Q: A lone histidine sits among acidic side chains on a helical face of the target, a tautomerase family protein from Hydrogenophaga.

The target sequence is MPIIKFHVPDHPADDQALAQMADRIHEVCVGALQAQPDAIQLLIVPSRVLCGQPVYIEVLYREQPHRNAPVMAQLMQVLAAQSQAVFGATPRIRCIAVDQRLLHALH

The starting binder is a nanobody: QVQLQESGGGLVQAGGSLRLSCAASGSVSSLGRTTWYRQAPGKQREWVATMTSSGKTYYASSVEGRFTLSRDNAKNTVYLQMNSLKPEDTAVYYCNLIYGGRSYWGQGTQVTVSS

The predicted pose of the binder on its target:
Amino acid sequence: MPIIKFHVPDHPADDQALAQMADRIHEVCVGALQAQPDAIQLLIVPSRVLCGQPVYIEVLYREQPHRNAPVMAQLMQVLAAQSQAVFGATPRIRCIAVDQRLLHALH
Amino acid sequence: QVQLQESGGGLVQAGGSLRLSCAASGSVSSLGRTTWYRQAPGKQREWVATMTSSGKTYYASSVEGRFTLSRDNAKNTVYLQMNSLKPEDTAVYYCNLIYGGRSYWGQGTQVTVSS
Repeated sequence: MPIIKFHVPDHPADDQALAQMADRIHEVCVGALQAQPDAIQLLIVPSRVLCGQPVYIEVLYREQPHRNAPVMAQLMQVLAAQSQAVFGATPRIRCIAVDQRLLHALH
Repeated sequence: QVQLQESGGGLVQAGGSLRLSCAASGSVSSLGRTTWYRQAPGKQREWVATMTSSGKTYYASSVEGRFTLSRDNAKNTVYLQMNSLKPEDTAVYYCNLIYGGRSYWGQGTQVTVSS
């Protein structure tokens, strides 16, 4: 964790733009969230939007004392900027904290 | 279509060095995100190191300071320089490339470190 899903309607984005987006988001996760580099999962999930904003971003992250409101705002600023640059849309973003004592995971 | 070819594995004495190569061919215009994994017999696959498309590198704590990633963009090849090798580094090493939202794997190269 974190796991970050961009729900995006069918949008042609070139591979270089996607690679640059992935690098920027990975950097903020390592830097600001102090995530382990191999624990970051970033996905584009194709969607058909029936209502709401075209781009929806969901972040699942492990709750940590240093992952406070300013840190999560920094992540959301980067996510919003990347959504605008790559998909031309202001996203809806939801960050959901997971209590590590309740998390069951396989690596 | 993209294909990966790993090379450079072999038998080496503890304290020695090897350089692994991961060469990408096919419909690839630049290197994407390249990751090395390793798997010892009877163990789960272990993350070793990652090079991002921009060239930034990250290492597992067990190899940091001993292993170094580099690349040659003209050859679409990523290198893993492995120094100060230990018997615990014995494994099949796999290269993974993420390019265009797709994941590609090589066949693996055996690294054996004798004491």

With each chain numbered sequentially, how do they meet?

A: The binder's R33, in CDR1, forms a salt bridge with target D23 and rests on that histidine, H26. In CDR2, T52, S53 and S54 gather around D23, while Y58 lies against target H26, V30 and P37. Framework W47 covers target P37 and D38. All structures and binding outcomes here are computed, not measured.

Q: The first candidate is L31A/Y99L. L31, in CDR1, has no lasting target contact, and Y99, in CDR3, grazes target D15. Would it bind better or worse than the starting design?

A: Better, by prediction, so it becomes the parent sequence. A31 stays clear of the target, L99 still grazes D15, and binder S29 gains a hydrogen bond to D15. Neither edit can be credited alone.

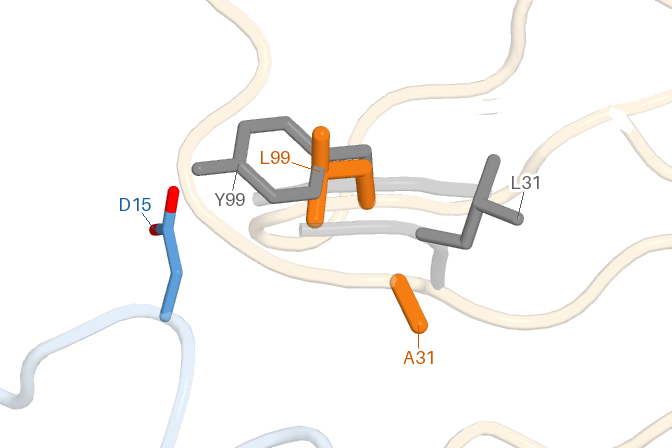
L31A/Y99L near target D15, with old side chains gray, new ones orange and target residues blue. Here and below, any dashes link polar atoms that lie close in one sampled model; a bond that most other predictions lack is treated as absent in the text.

Q: T52 rests on target D23. Is T52Y expected to increase affinity?

A: Yes, an increase is expected, and the edit is carried forward. Y52 lies against target H26 and E27, hydrogen-bonding to both the backbone and side chain of H26. The binder shifts: its R45 pairs with target D38, W47 moves from D38 to V30, and Y58 hydrogen-bonds to E27. Its S29 and S53 lose hydrogen bonds to D15 and D23. Tyrosine's long ring and hydroxyl probably reach partners that threonine cannot.

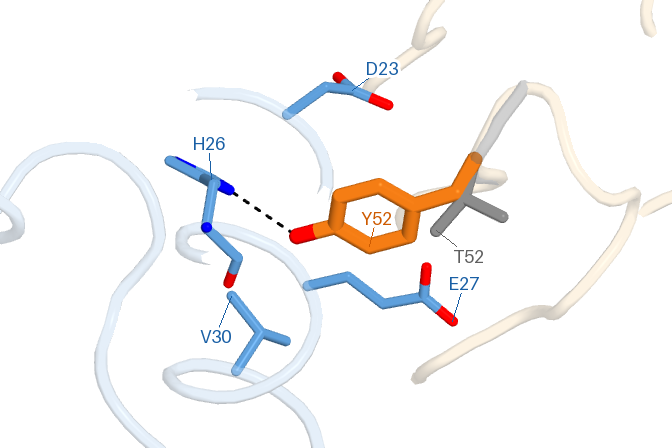
T52Y with target D23, H26, E27 and V30, the old binder laid onto the new pose.

Q: T34, in CDR1, makes no steady contact, while Y58 hydrogen-bonds to target E27 and lies across E27, V30 and G31. Is T34S/Y58L deleterious?

A: Yes, severely so in the prediction, which yields no reliable binding arrangement. Losing the tyrosine's ring and hydroxyl is a plausible cause, though T34S may contribute.

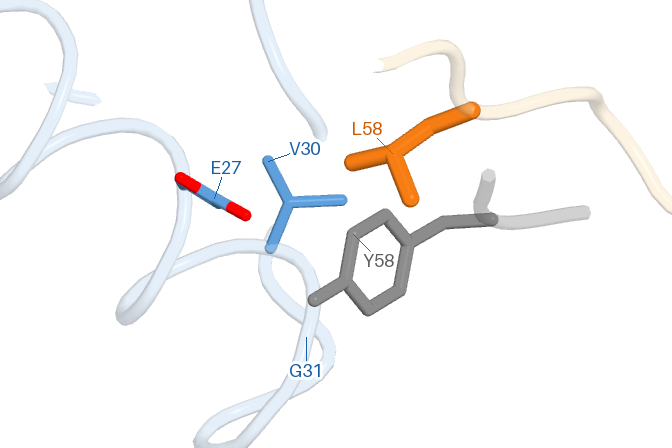
Y58L beside target E27, V30 and G31.

Q: G100, in CDR3, brushes target A19. Does G100Y hurt or help?

A: Neither, as modelled, so the parent sequence stays. Y100 leans on target Q16, but this peripheral contact seems to add little.

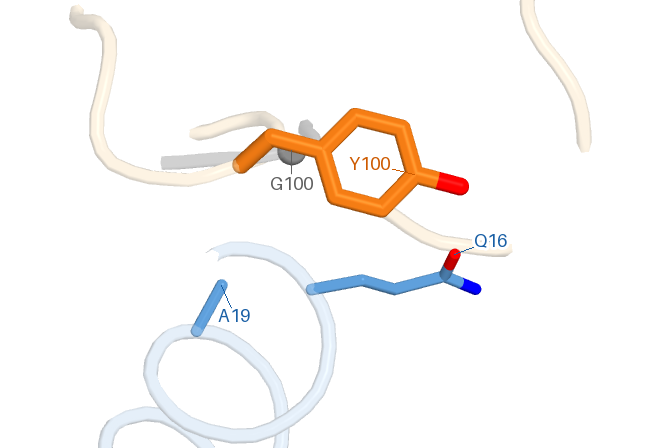
G100Y near target Q16 and A19.

Q: Y52 holds target H26 and E27, and S54 skims E27. Is Y52P/S54L harmful or helpful?

A: Harmful, the prediction suggests. P52 only grazes target D23, which hydrogen-bonds to binder S53 and the L54 backbone. The binder slips back toward its starting pose, losing the R45–D38, W47–V30 and Y58–E27 binder–target contacts. Proline's inability to reach H26 may be responsible, but the edits are not separated.

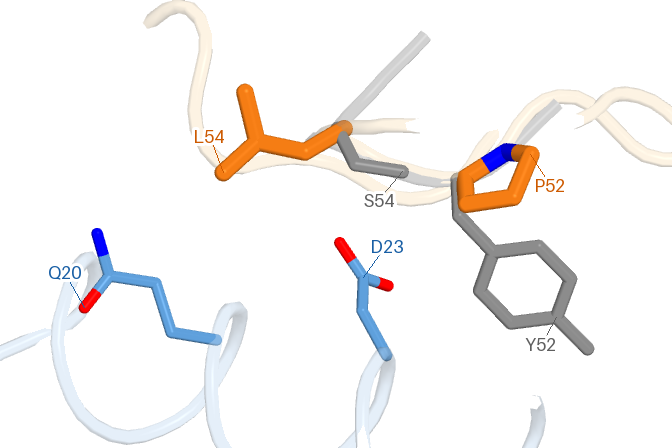
Y52P/S54L with target Q20 and D23, the old binder laid onto the new pose.

Q: R33 pairs with target D23 and rests on H26. Is R33D likely to gain or lose affinity?

A: It is likely to lose a great deal, and no convincing complex emerges. Aspartate is probably too short to cover H26, and it brings a negative charge toward D23.

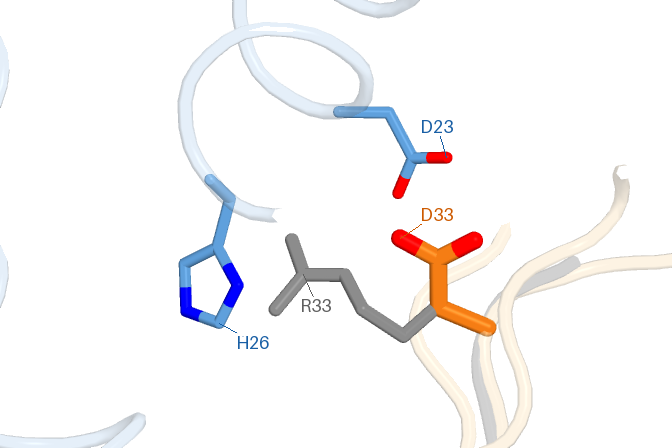
R33D with target D23 and H26, the variant laid onto the earlier pose.

Q: Take Y52N/S54K, again replacing the tyrosine on target H26 and the serine skimming E27. Would it bind better or worse than the parent sequence?

A: About the same, by prediction, and it is not kept. The binder returns toward its starting pose, with both new residues against target D23 and K54 forming a salt bridge with E27. That charge pair may offset the lost tyrosine contacts.

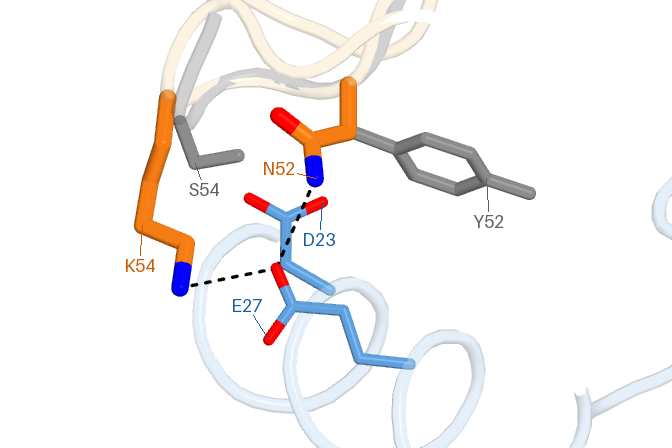
Y52N/S54K with target D23 and E27, the old binder laid onto the new pose.

Q: Y52V alone replaces the tyrosine that bonds to target H26. Is it expected to increase affinity?

A: No, a large decrease is expected. V52 rests only on target D23. Binder S53 and S54 make backbone hydrogen bonds there, but the shifted pose gives up the R45 salt bridge and the Y58 hydrogen bond. Valine apparently lacks the reach and polar tip to engage H26.

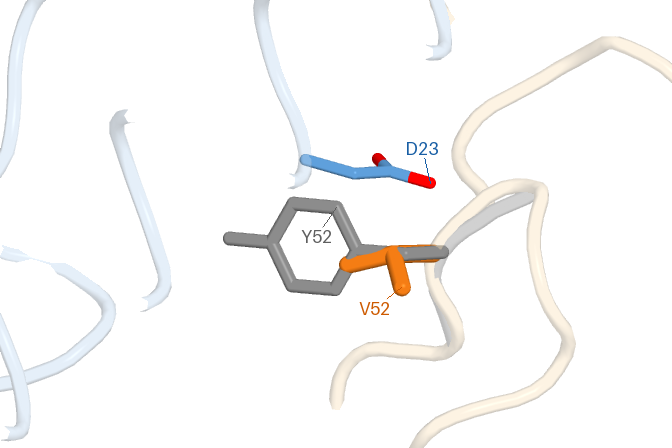
Y52V with target D23, the old binder laid onto the new pose.

Q: Is R33L, replacing the arginine that touches target D23 and H26, deleterious?

A: Yes, strongly, in the prediction, and no dependable pose is found. Leucine brings no negative charge, so repulsion is not needed for a loss here. It may simply offer too little reach and surface.

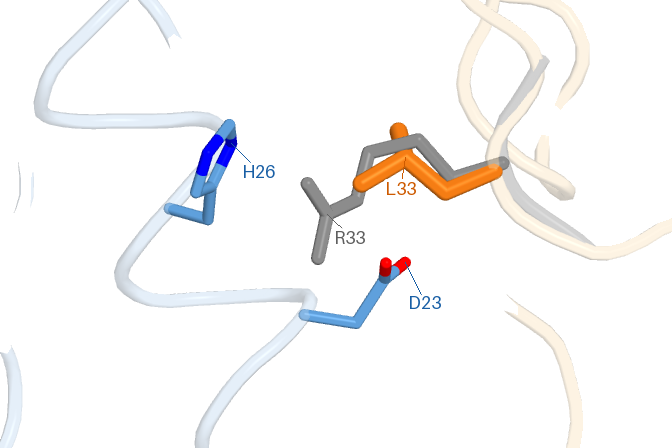
R33L with target D23 and H26, the variant laid onto the earlier pose.

Q: Y52 hydrogen-bonds to target H26, and Y58 to target E27. Does Y52Q/Y58F hurt or help?

A: It is predicted to hurt badly. Q52 hydrogen-bonds to target H26 and the D23 backbone, while F58 settles on H26, V30 and P37 as the pose shifts. Phenylalanine has no hydroxyl for E27, which may matter, though either edit could drive the loss.

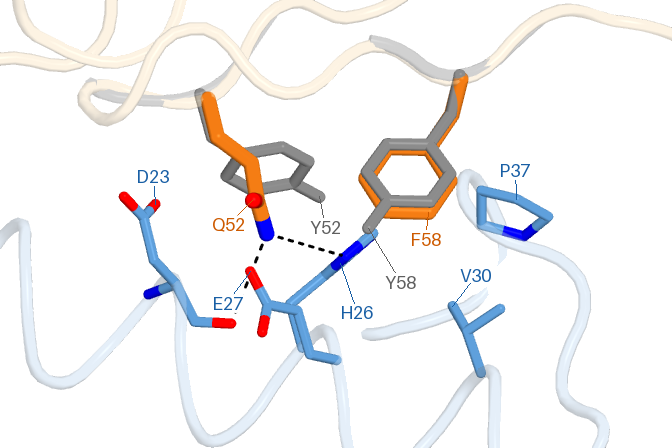
Y52Q/Y58F with target D23, H26, E27, V30 and P37, the old binder laid onto the new pose.

Q: Y52 lies on target H26 and E27, and S53 just touches D23. Is Y52H/S53T harmful or helpful?

A: Harmful, as modelled. H52 contacts target D23, H26 and E27, keeping a hydrogen bond to the H26 side chain but not its backbone. T53 meets target A19 and makes a backbone hydrogen bond with D23. The pose shifts and binder Y58 loses its bond to E27, so the smaller ring may be an incomplete substitute.

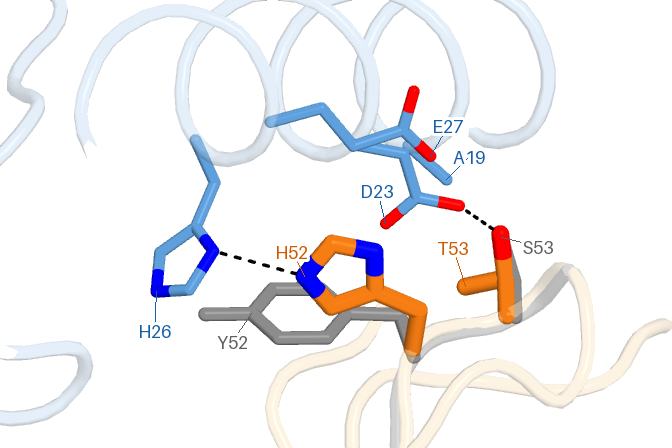
Y52H/S53T with target A19, D23, H26 and E27, the old binder laid onto the new pose.

Q: R33 and Y52 both lie on target H26, with R33 also pairing with D23. Is R33W/Y52F likely to gain or lose affinity?

A: A large loss is likely, with no trustworthy pose. The salt bridge and the tyrosine hydroxyl go together, and tryptophan may crowd the site. Their shares cannot be told apart.

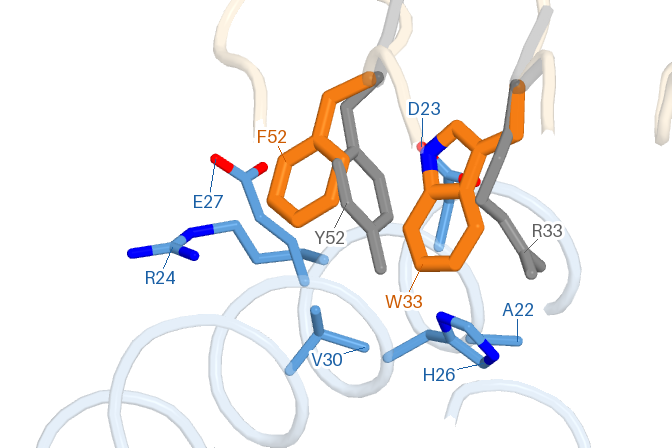
R33W/Y52F with target residues including D23, H26 and E27, the variant laid onto the earlier pose.

Q: K56, in CDR2, makes only glancing contact with target E27. Would K56N bind better or worse than the parent sequence?

A: Better, by prediction, and it becomes the new parent sequence. N56 hydrogen-bonds to E27, although binder R45 loses its salt bridge with target D38. A short, well-placed amide may serve better than a flexible lysine that never settles on the acid.

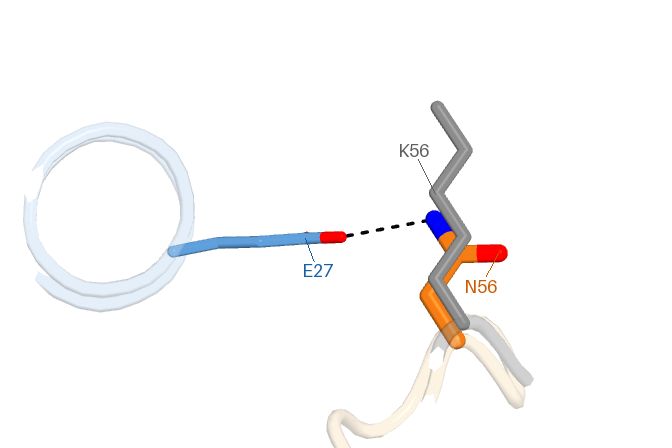
K56N beside target E27.

Q: Y58 bonds to target E27 and covers V30 and G31. Is Y58K expected to increase affinity?

A: No, a large decrease is expected. K58 still touches V30 and G31 but makes no bond to E27. Binder S53 gains hydrogen bonds to target D23, while Y52 loses its bond to the H26 backbone. This isolated edit suggests that the tyrosine both grips the helix and helps position Y52.

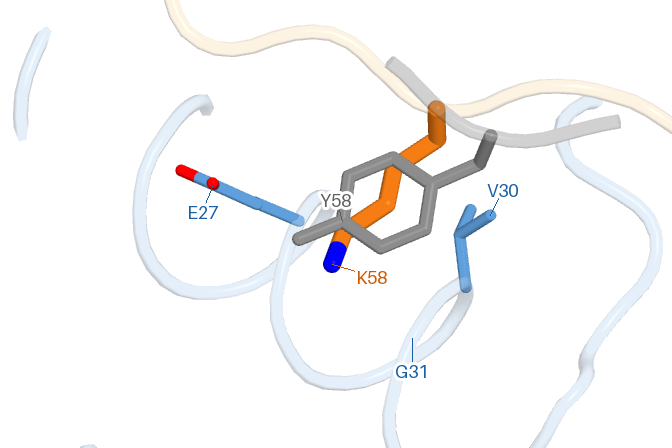
Y58K with target E27, V30 and G31.

Q: Is R33F, which removes the salt bridge to target D23 and the arginine's contact with H26, deleterious?

A: No, it is predicted to be neutral, and the parent sequence stays. F33 lies against both D23 and H26, while binder A31 reaches target A19 and S53 hydrogen-bonds to D23. The salt bridge thus seems replaceable, perhaps because a flat ring covers the same surface. The parent sequence now carries N56, so comparison with earlier edits here is imperfect.

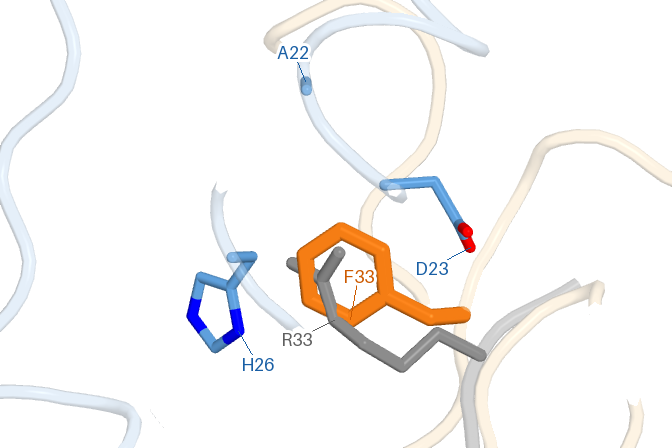
R33F with target A22, D23 and H26.

Q: S53 only brushes target D23. Does S53D hurt or help?

A: Neither, as modelled, and it is not kept. D53 has no persistent target contact, so its charge probably stays far enough from D23 to cost little.

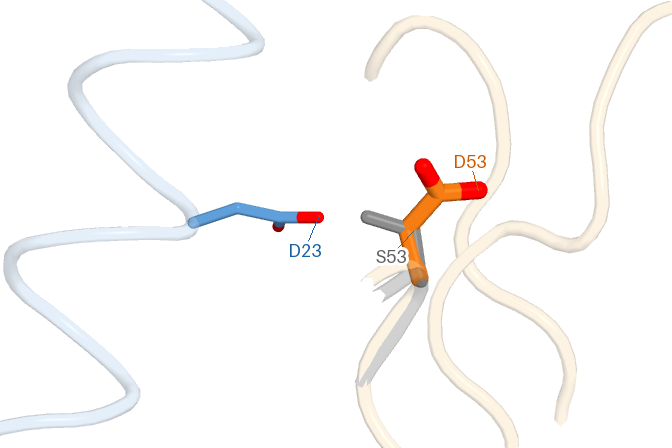
S53D near target D23.

Q: Is R33P, replacing the arginine across target D23 and H26, harmful or helpful?

A: Very harmful, the prediction indicates. P33 touches D23 but not H26, and new contacts from binder Y52 to target V30 and from S53 to D23 do not compensate. Leaving H26 uncovered may be the cost, and proline could also strain the loop.

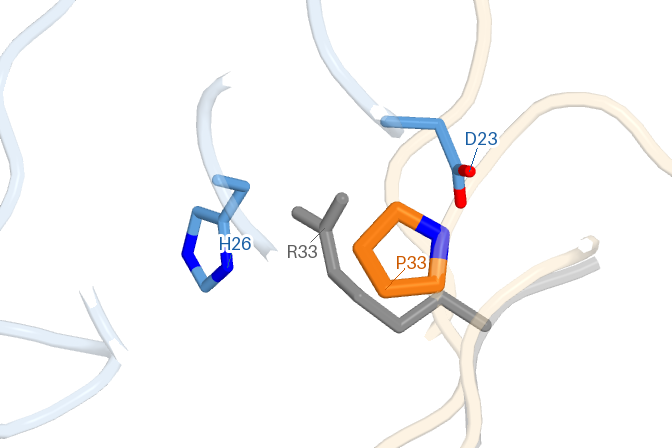
R33P with target D23 and H26.

Q: G101, in CDR3, grazes target A19. Is G101L likely to gain or lose affinity?

A: It is likely to gain, and the edit is kept. L101 nestles against target D15 and A19, and binder S53 gains a hydrogen bond to D23. Leucine probably fills space along the helix that glycine leaves empty.

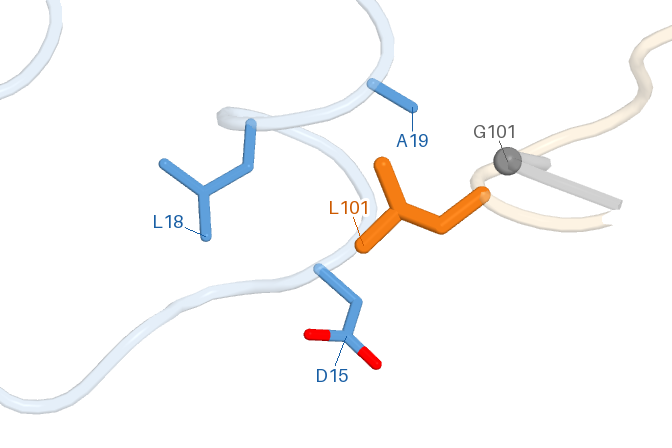
G101L with target D15, L18 and A19.

Q: Which design is best overall?

A: The one carrying L31A/T52Y/K56N/Y99L/G101L, predicted to bind far better than the start. Its interface is modelled with confidence and again includes the salt bridge from binder R45 to target D38.

Its sequence is QVQLQESGGGLVQAGGSLRLSCAASGSVSSAGRTTWYRQAPGKQREWVATMYSSGNTYYASSVEGRFTLSRDNAKNTVYLQMNSLKPEDTAVYYCNLILGLRSYWGQGTQVTVSS

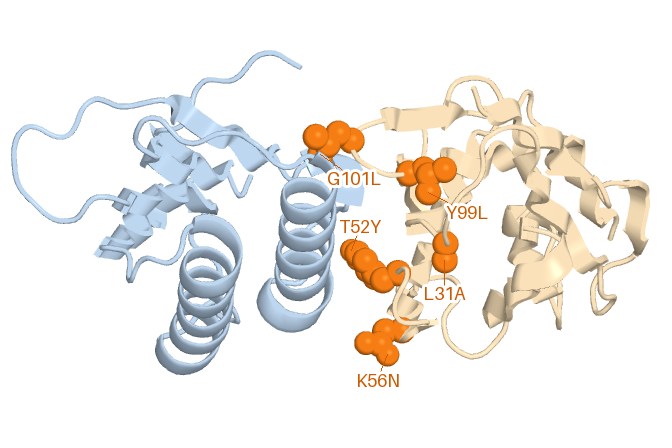
The final complex, with the target pale blue, the binder pale orange and side chains that differ from the start as orange spheres.

Q: What does this target want from a binder?

A: The predictions favor covering the helix around target H26 while hydrogen-bonding to its acidic neighbors. Binder position 33 suits a side chain spanning D23 and H26, either arginine or phenylalanine. Tyrosine at 52 bonds to H26, and tyrosine at 58 bonds to E27 while covering V30 and G31. Asparagine at 56 also engages E27. Leucine at 101 extends the interface to target D15 and A19, while framework W47 and R45 meet V30, P37 and D38 at the other end. Positions 53 and 100 tolerate the single edits tried without gain.

The predictions disfavor aspartate, leucine or proline at 33, valine at 52 and lysine at 58. Every candidate lacking Y58 fares far worse, and among those replacing Y52, only Y52N/S54K holds level. Positive charge alone does not appear to satisfy this acidic face, where reach and well-placed hydrogen bonds seem to count for more.